Reading the interface of a nanobody designed against a dioxygenase family protein

The starting design is a 126-residue nanobody that sits against a phytanoyl-CoA dioxygenase family protein from the FCB group, using all three CDR loops and a little framework.

Target: MSNEDPSRFPELGYCLFRDGLSPAALEPYSTYVDEALAEGRPLGEMHAFVASWRSLCCHPKILRALEASLGTPELILFFSSAFVKQPHDAKRVDWHQDNTYWPAISGTDVVTVWVALDEVDEENSCMNVVPRSHAGYRELEMIPVEEEKGAMLGRRVEVTAEMSSSAVPMILKAGEFSIHDSHLVHGSAPNHSSRRRGGYTIRYGNALTTKVDLALHKYGDHEALPVYYVRGEGTGLHDGYVDVRALSGEW

Starting nanobody: EVQLLESGGGLVQPGGSLRLSCAASGFEFDIFAMSWVRQAPGKGPEWVSGIDGMGFQMYYADSVQGRFTISRDNSKNTLYLQMNSLRAEDTAVYYCARSPWTFVAFFRKVDGFDSRGQGTLVTVSS

Computed backbone of the complex, before any changes:
Amino acid sequence: MSNEDPSRFPELGYCLFRDGLSPAALEPYSTYVDEALAEGRPLGEMHAFVASWRSLCCHPKILRALEASLGTPELILFFSSAFVKQPHDAKRVDWHQDNTYWPAISGTDVVTVWVALDEVDEENSCMNVVPRSHAGYRELEMIPVEEEKGAMLGRRVEVTAEMSSSAVPMILKAGEFSIHDSHLVHGSAPNHSSRRRGGYTIRYGNALTTKVDLALHKYGDHEALPVYYVRGEGTGLHDGYVDVRALSGEW
Amino acid sequence: EVQLLESGGGLVQPGGSLRLSCAASGFEFDIFAMSWVRQAPGKGPEWVSGIDGMGFQMYYADSVQGRFTISRDNSKNTLYLQMNSLRAEDTAVYYCARSPWTFVAFFRKVDGFDSRGQGTLVTVSS
């Protein structure tokens, strides 16, 4: 039922990848998240501020999966954040498209990689996607949510019964990952289970078709949030991007 | 028309608590990162705390870390600041401020906000 063939990504808007990070490779990132939560530190934009997290975003398995899914070697990276739902977390994320929340980012082939920090399934609030709902790159109408208690968003995409019945759960073992298009309708239920649900979201684009308004892509009042050029032959590299291939250090 | 209306200020003793609210209207609240900014009498504005559009990532100035908690309820278009263990130096007018975009959850400076409310006065006095 779920799609594991990246050649179908353009049609379906998502793909799951089972050849992910091993438990040993994942452990430093899980430890970082545990410590950050215990200390109340934020888990946003770590690709920009923590070299090890940027190295994860440049992991060959992830970049090859992106190339296979998008049909381009030319990749940029512009956001990341870890989203953790604790056990018995009543918060839900209603049906939405990611592009709604990124006014500095436009164009095509804008995608999210979702790396499972914990094993996720329907019991602990895995993401659900509506296949093909990205078609035409349409911005769908948002309506107020009916149930306010637990809502992380104040609005949602109105889905038909057919769309809801076609939804696919993104079931992943720790270290596996998925990719979904910025216009794909998705959401997640509350985590009523005793298991934590953690994922690291990484936002990429096709460097040739994704457009970034660098004046709007900022961290703080006057600091630009870097856009990293993470893969390619230089064709998509622009003066406003940071070429990760020129940075020191190993993957 | 963007409108931000702060409430919940008042007079409180040192060590006390207050909860500020900011009612937002005229825009899609859940796509904007929000901040609290304060201005003490005779001083320039100071960024206090920020929260991303979905409410997952929260940031605090060192001066308030561990004492203040920012939160939001996107179904009610409302931003909150829970202030505990208040000190005399927390005395200020507190403003709710909208950042330009949701993806930047974090503003440490006051210059990047495109809208703010009229403020609510918090006075911490023995």

Numbering is sequential along each chain. CDR1 lies beside target Tyr101 and Arg155, CDR2 stretches from target Pro42 across Phe83 to Leu153, and CDR3 reaches target Phe79, Pro103 and Leu216. All structures and binding effects here are computed, and would need experiments to confirm them. Each mutant carries replacements in the nanobody and is compared with the reference, the best design so far.

What's the verdict on Glu28Asp + Phe107Pro? Favourable: predicted binding improves. The shorter acid at 28 keeps the salt bridge to target Arg155. Phe107 rests against target Gly220 and Asp221, whereas proline only grazes Glu223, and the binder's Met54 gains contact with target Val93. Neither replacement can be credited alone, and both enter the reference.

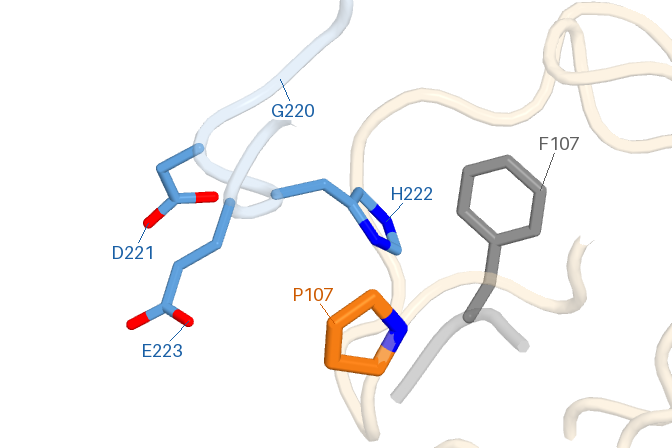
Phe107Pro beside target Gly220, Asp221 and Glu223, with the old side chain gray, the new one orange and target residues blue. Each close-up shows one of several predicted models, with close polar atoms joined by dashes; the text counts only contacts that most of the models share.

Is binding worse or better with Trp101Lys? Worse, the model predicts. The tryptophan lies against target Phe79, His217 and Leu225, while the lysine mutant cannot be placed reliably. A slender, charged chain probably makes a poor substitute for a broad ring on this largely nonpolar surface.

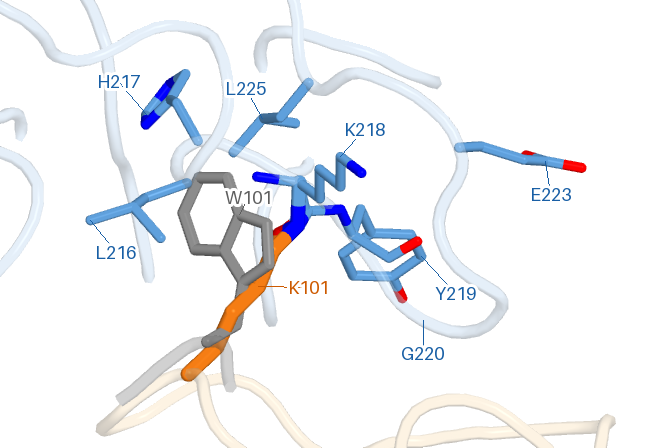
Trp101Lys near target Leu216, His217 and Leu225.

Might Tyr59Asp make this a weaker binder? Yes, much weaker in the prediction. Tyrosine leans on target Pro42, and with aspartate no dependable complex emerges. Aromatic rings pair well with proline, a contact that a small acid is unlikely to match.

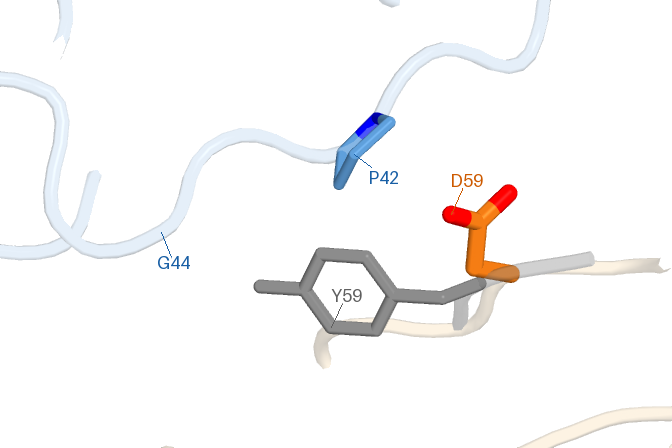
Tyr59Asp beside target Pro42 and Gly44.

In the model, does Ile31Leu + Phe106Asn tighten or loosen the complex? It loosens it greatly. Ile31 touches target Tyr101, Phe106 has no consistent partner, and the mutant's placement is uncertain. Altered branching at 31 could spoil the fit, or Phe106 could be supporting CDR3; the pair cannot separate these possibilities.

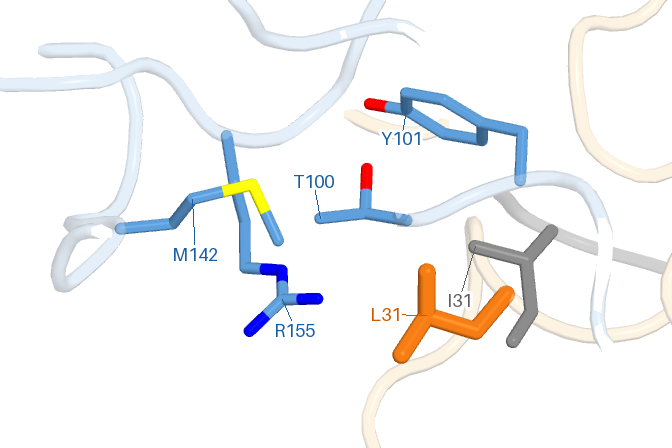
Ile31Leu near target Thr100, Tyr101 and Arg155.

How does Ile31Pro fare? Unfavourably, with far weaker predicted binding. The model no longer settles on a bound arrangement. Proline restricts the backbone and removes its amide hydrogen, so it may distort the stretch of CDR1 that holds isoleucine against target Tyr101.

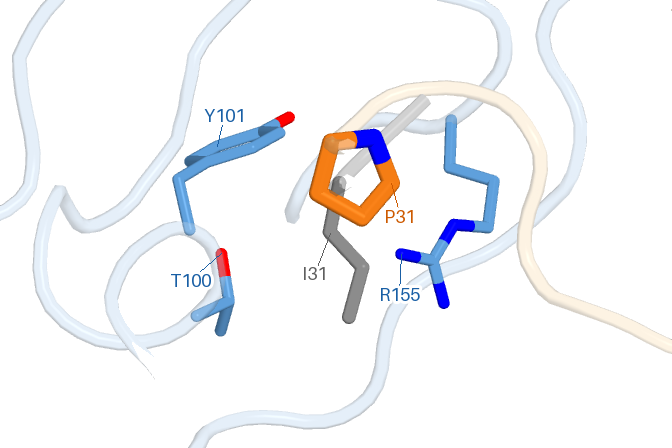
Ile31Pro near target Thr100, Tyr101 and Arg155.

Is predicted binding better or worse with Tyr59Ile? Worse. Isoleucine still meets target Pro42, and the binder's Ala105 and Phe106 gain contacts with target Tyr219 and Pro42, respectively. The contacts alone do not explain the decline, though a flat ring may cover the proline better than a branched chain.

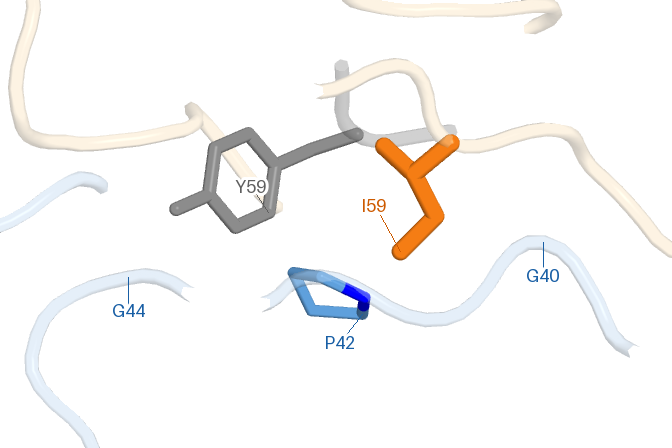
Tyr59Ile beside target Gly40, Pro42 and Gly44.

Would Asp30Ser + Thr102Ser weaken the binder? Yes, the computed loss is large. Asp30 forms a salt bridge with target Arg155 and a hydrogen bond to the Gly154 backbone. Thr102 bonds to the backbone of target Tyr101 and touches Pro103. With two serines, the binding position is unresolved; the missing charge, the missing methyl group or both could be responsible.

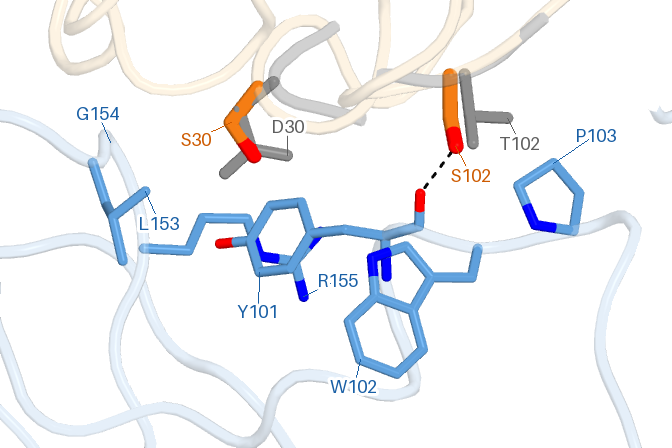
Asp30Ser + Thr102Ser among target Tyr101, Pro103, Gly154 and Arg155.

Does Met54Leu tighten or loosen the modelled complex? It loosens it sharply. Methionine nestles against target Val93 and Leu153, but the leucine mutant has no trustworthy placement. Both residues are hydrophobic, which suggests that methionine's flexible, unbranched shape matters here.

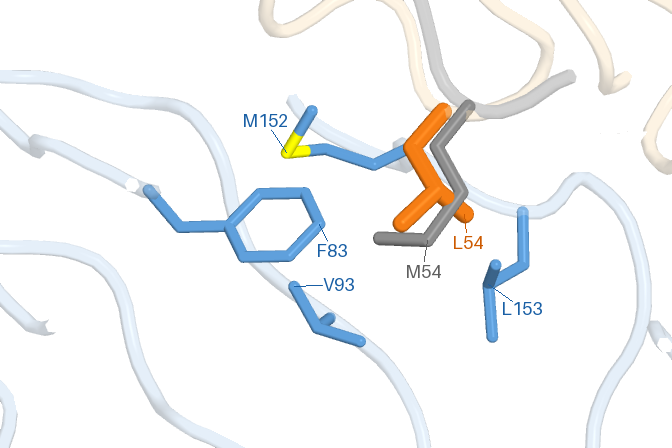
Met54Leu among target Val93, Met152 and Leu153.

What's the verdict on Gln57Asn? Favourable, with stronger binding expected. The shorter amide keeps hydrogen bonds to target Ser81 and the Leu43 backbone, while trading a backbone bond at target Ala82 for one at Gly44. Its reach may suit this target loop better. Asn57 joins the reference.

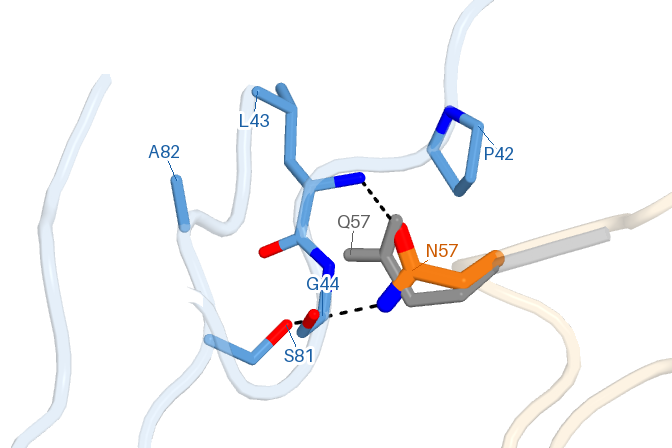
Gln57Asn among target Leu43, Gly44, Ser81 and Ala82.

Is binding worse or better with Phe103Asp + Lys109Gln? Far worse, by prediction. In the reference, Phe103 sits against target Phe79 and Trp102, while Lys109 makes no lasting contact. The mutant cannot be positioned with confidence. An acid among aromatic rings is a plausible cause, although neither replacement is tested alone.

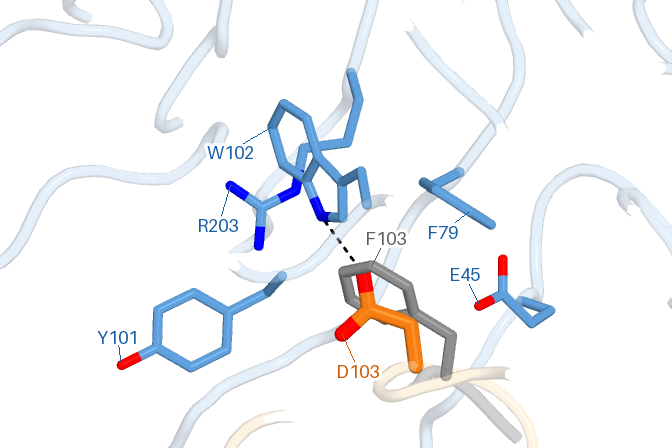
Phe103Asp near target Glu45, Phe79 and Trp102.

Could Val104Arg make the nanobody a weaker binder? Yes, it is predicted to be weaker. Valine only brushes target Glu45, whereas arginine forms a salt bridge with it and touches target Phe79. However, the nanobody shifts: Asn57 loses its bond to target Gly44, and Trp101 leaves target His217. The new charge pair seems to cost more than it returns.

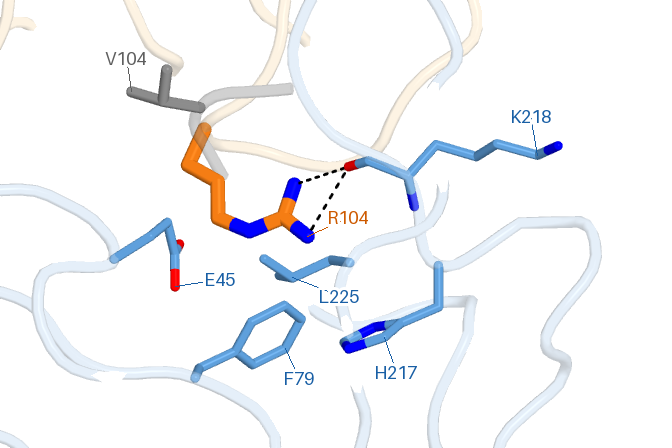
Val104Arg near target Glu45, Phe79 and His217.

In the model, does Gly55Arg tighten the complex or loosen it? It loosens it considerably. Glycine makes only glancing contact with target Met152, and arginine leaves the bound arrangement in doubt. There may be no room for a long side chain, or CDR2 may need glycine's backbone freedom.

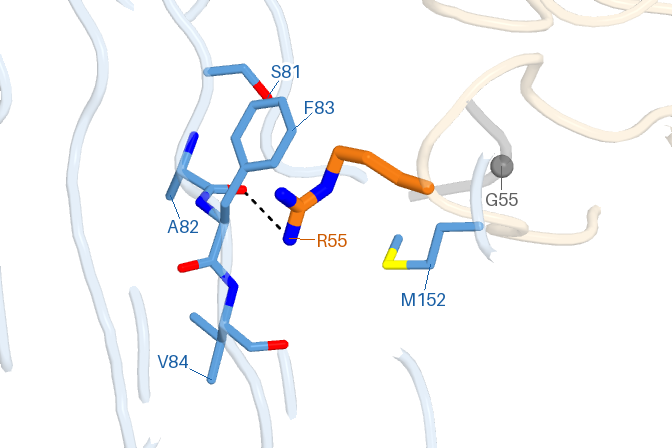
Gly55Arg near target Ala82, Phe83 and Met152.

How does Phe56Leu turn out? Very favourably: predicted binding improves greatly. Leucine keeps the same target partners, Phe83 and Met152, and the binder's Asp30 gains a hydrogen bond to the backbone of target Arg155. The smaller hydrophobic side chain may let the nanobody seat more comfortably. Leu56 is carried forward in the reference.

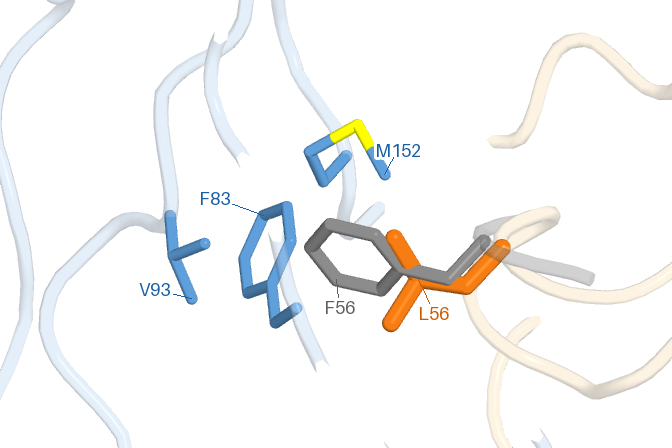
Phe56Leu beside target Phe83, Val93 and Met152.

Is computed binding worse or better with Tyr59His? Much worse. Histidine stays against target Pro42 and adds a hydrogen bond to target Tyr219. Other gains include a salt bridge from the binder's Lys76 to target Glu148, but Trp101 loses target Leu216. These contacts do not readily explain so large a drop; perhaps the smaller, more polar ring covers the proline poorly.

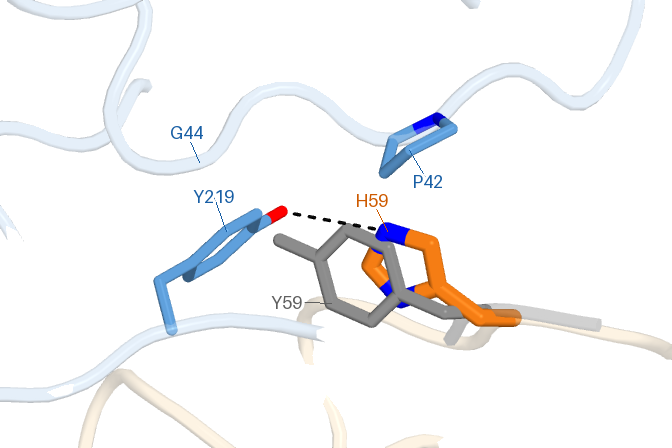
Tyr59His near target Pro42, Gly44 and Tyr219.

Might Asp28Glu + Tyr59Asp give a weaker binder? Yes, a far weaker one in the model. Glu28 keeps the salt bridge to target Arg155, and Asp59 still touches target Pro42. CDR3 gains contacts with target Tyr101 and Phe79, but Asp30 loses its bond to the target's Arg155 backbone and Asn57 parts from Pro42. Tyr59Asp is the likelier cause, given its earlier effect alone.

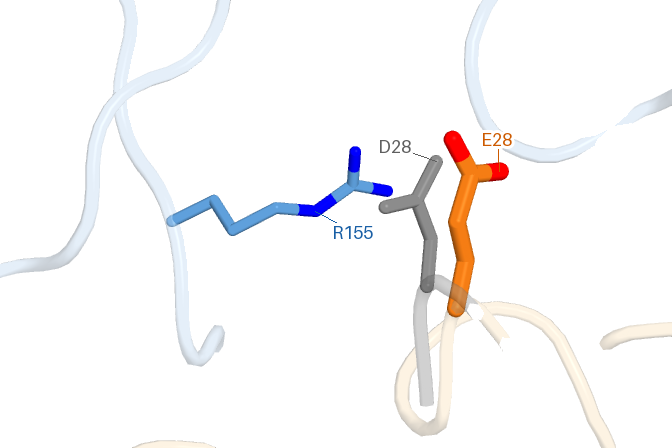
Asp28Glu beside target Arg155.

Does Leu56Lys tighten or loosen the predicted complex? It loosens it severely. Leucine fits against target Phe83 and Met152, whereas lysine yields no convincing bound structure. Burying a charge between these nonpolar partners is probably costly.

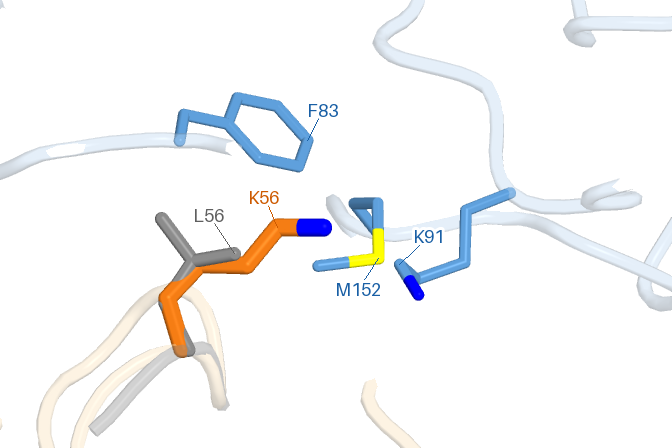
Leu56Lys, laid onto the earlier design's pose, near target Phe83, Lys91 and Met152.

What's the verdict on Met54Tyr? Unfavourable, with weaker predicted binding. Methionine reaches target Val93, Met152 and Leu153, while tyrosine retains only Leu153. As with leucine at this position, a less adaptable shape appears to fit the patch less well.

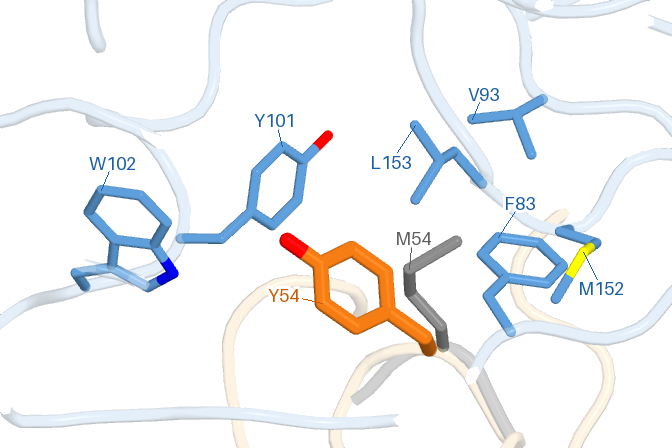
Met54Tyr among target Val93, Met152 and Leu153.

The best design of the series carries Glu28Asp + Phe56Leu + Gln57Asn + Phe107Pro. It is predicted to bind far better than the start, and its interface is modelled with confidence.

Final nanobody: EVQLLESGGGLVQPGGSLRLSCAASGFDFDIFAMSWVRQAPGKGPEWVSGIDGMGLNMYYADSVQGRFTISRDNSKNTLYLQMNSLRAEDTAVYYCARSPWTFVAFPRKVDGFDSRGQGTLVTVSS

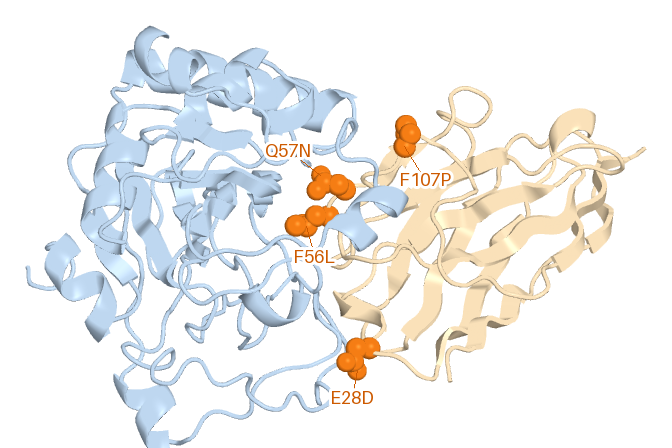
The final complex, with the target pale blue, the binder pale orange and side chains that differ from the start as orange spheres.

What, then, does this target want from a binder? In CDR2, the predictions favour closely matched shapes: flexible Met54 against target Val93, Met152 and Leu153, glycine at 55, and compact, nonpolar Leu56 against target Phe83. They also favour the short amide of Asn57, bonding to target Ser81 and the Leu43 and Gly44 backbone, and the ring of Tyr59 on target Pro42.

In CDR1, the favoured design offers acids at 28 and 30 to target Arg155 and sets Ile31 against target Tyr101. In CDR3, Thr102 bonds to that tyrosine's backbone, while the aromatic Trp101 and Phe103 cover the target surface around Pro103, Leu216, Phe79 and Leu225.

The predictions argue against charges at the binder's nonpolar contact positions, proline at 31, arginine at 55 or 104, and branched or aromatic substitutes for Met54. They also caution against counting on an added salt bridge or hydrogen bond, especially when existing contacts are lost along the way.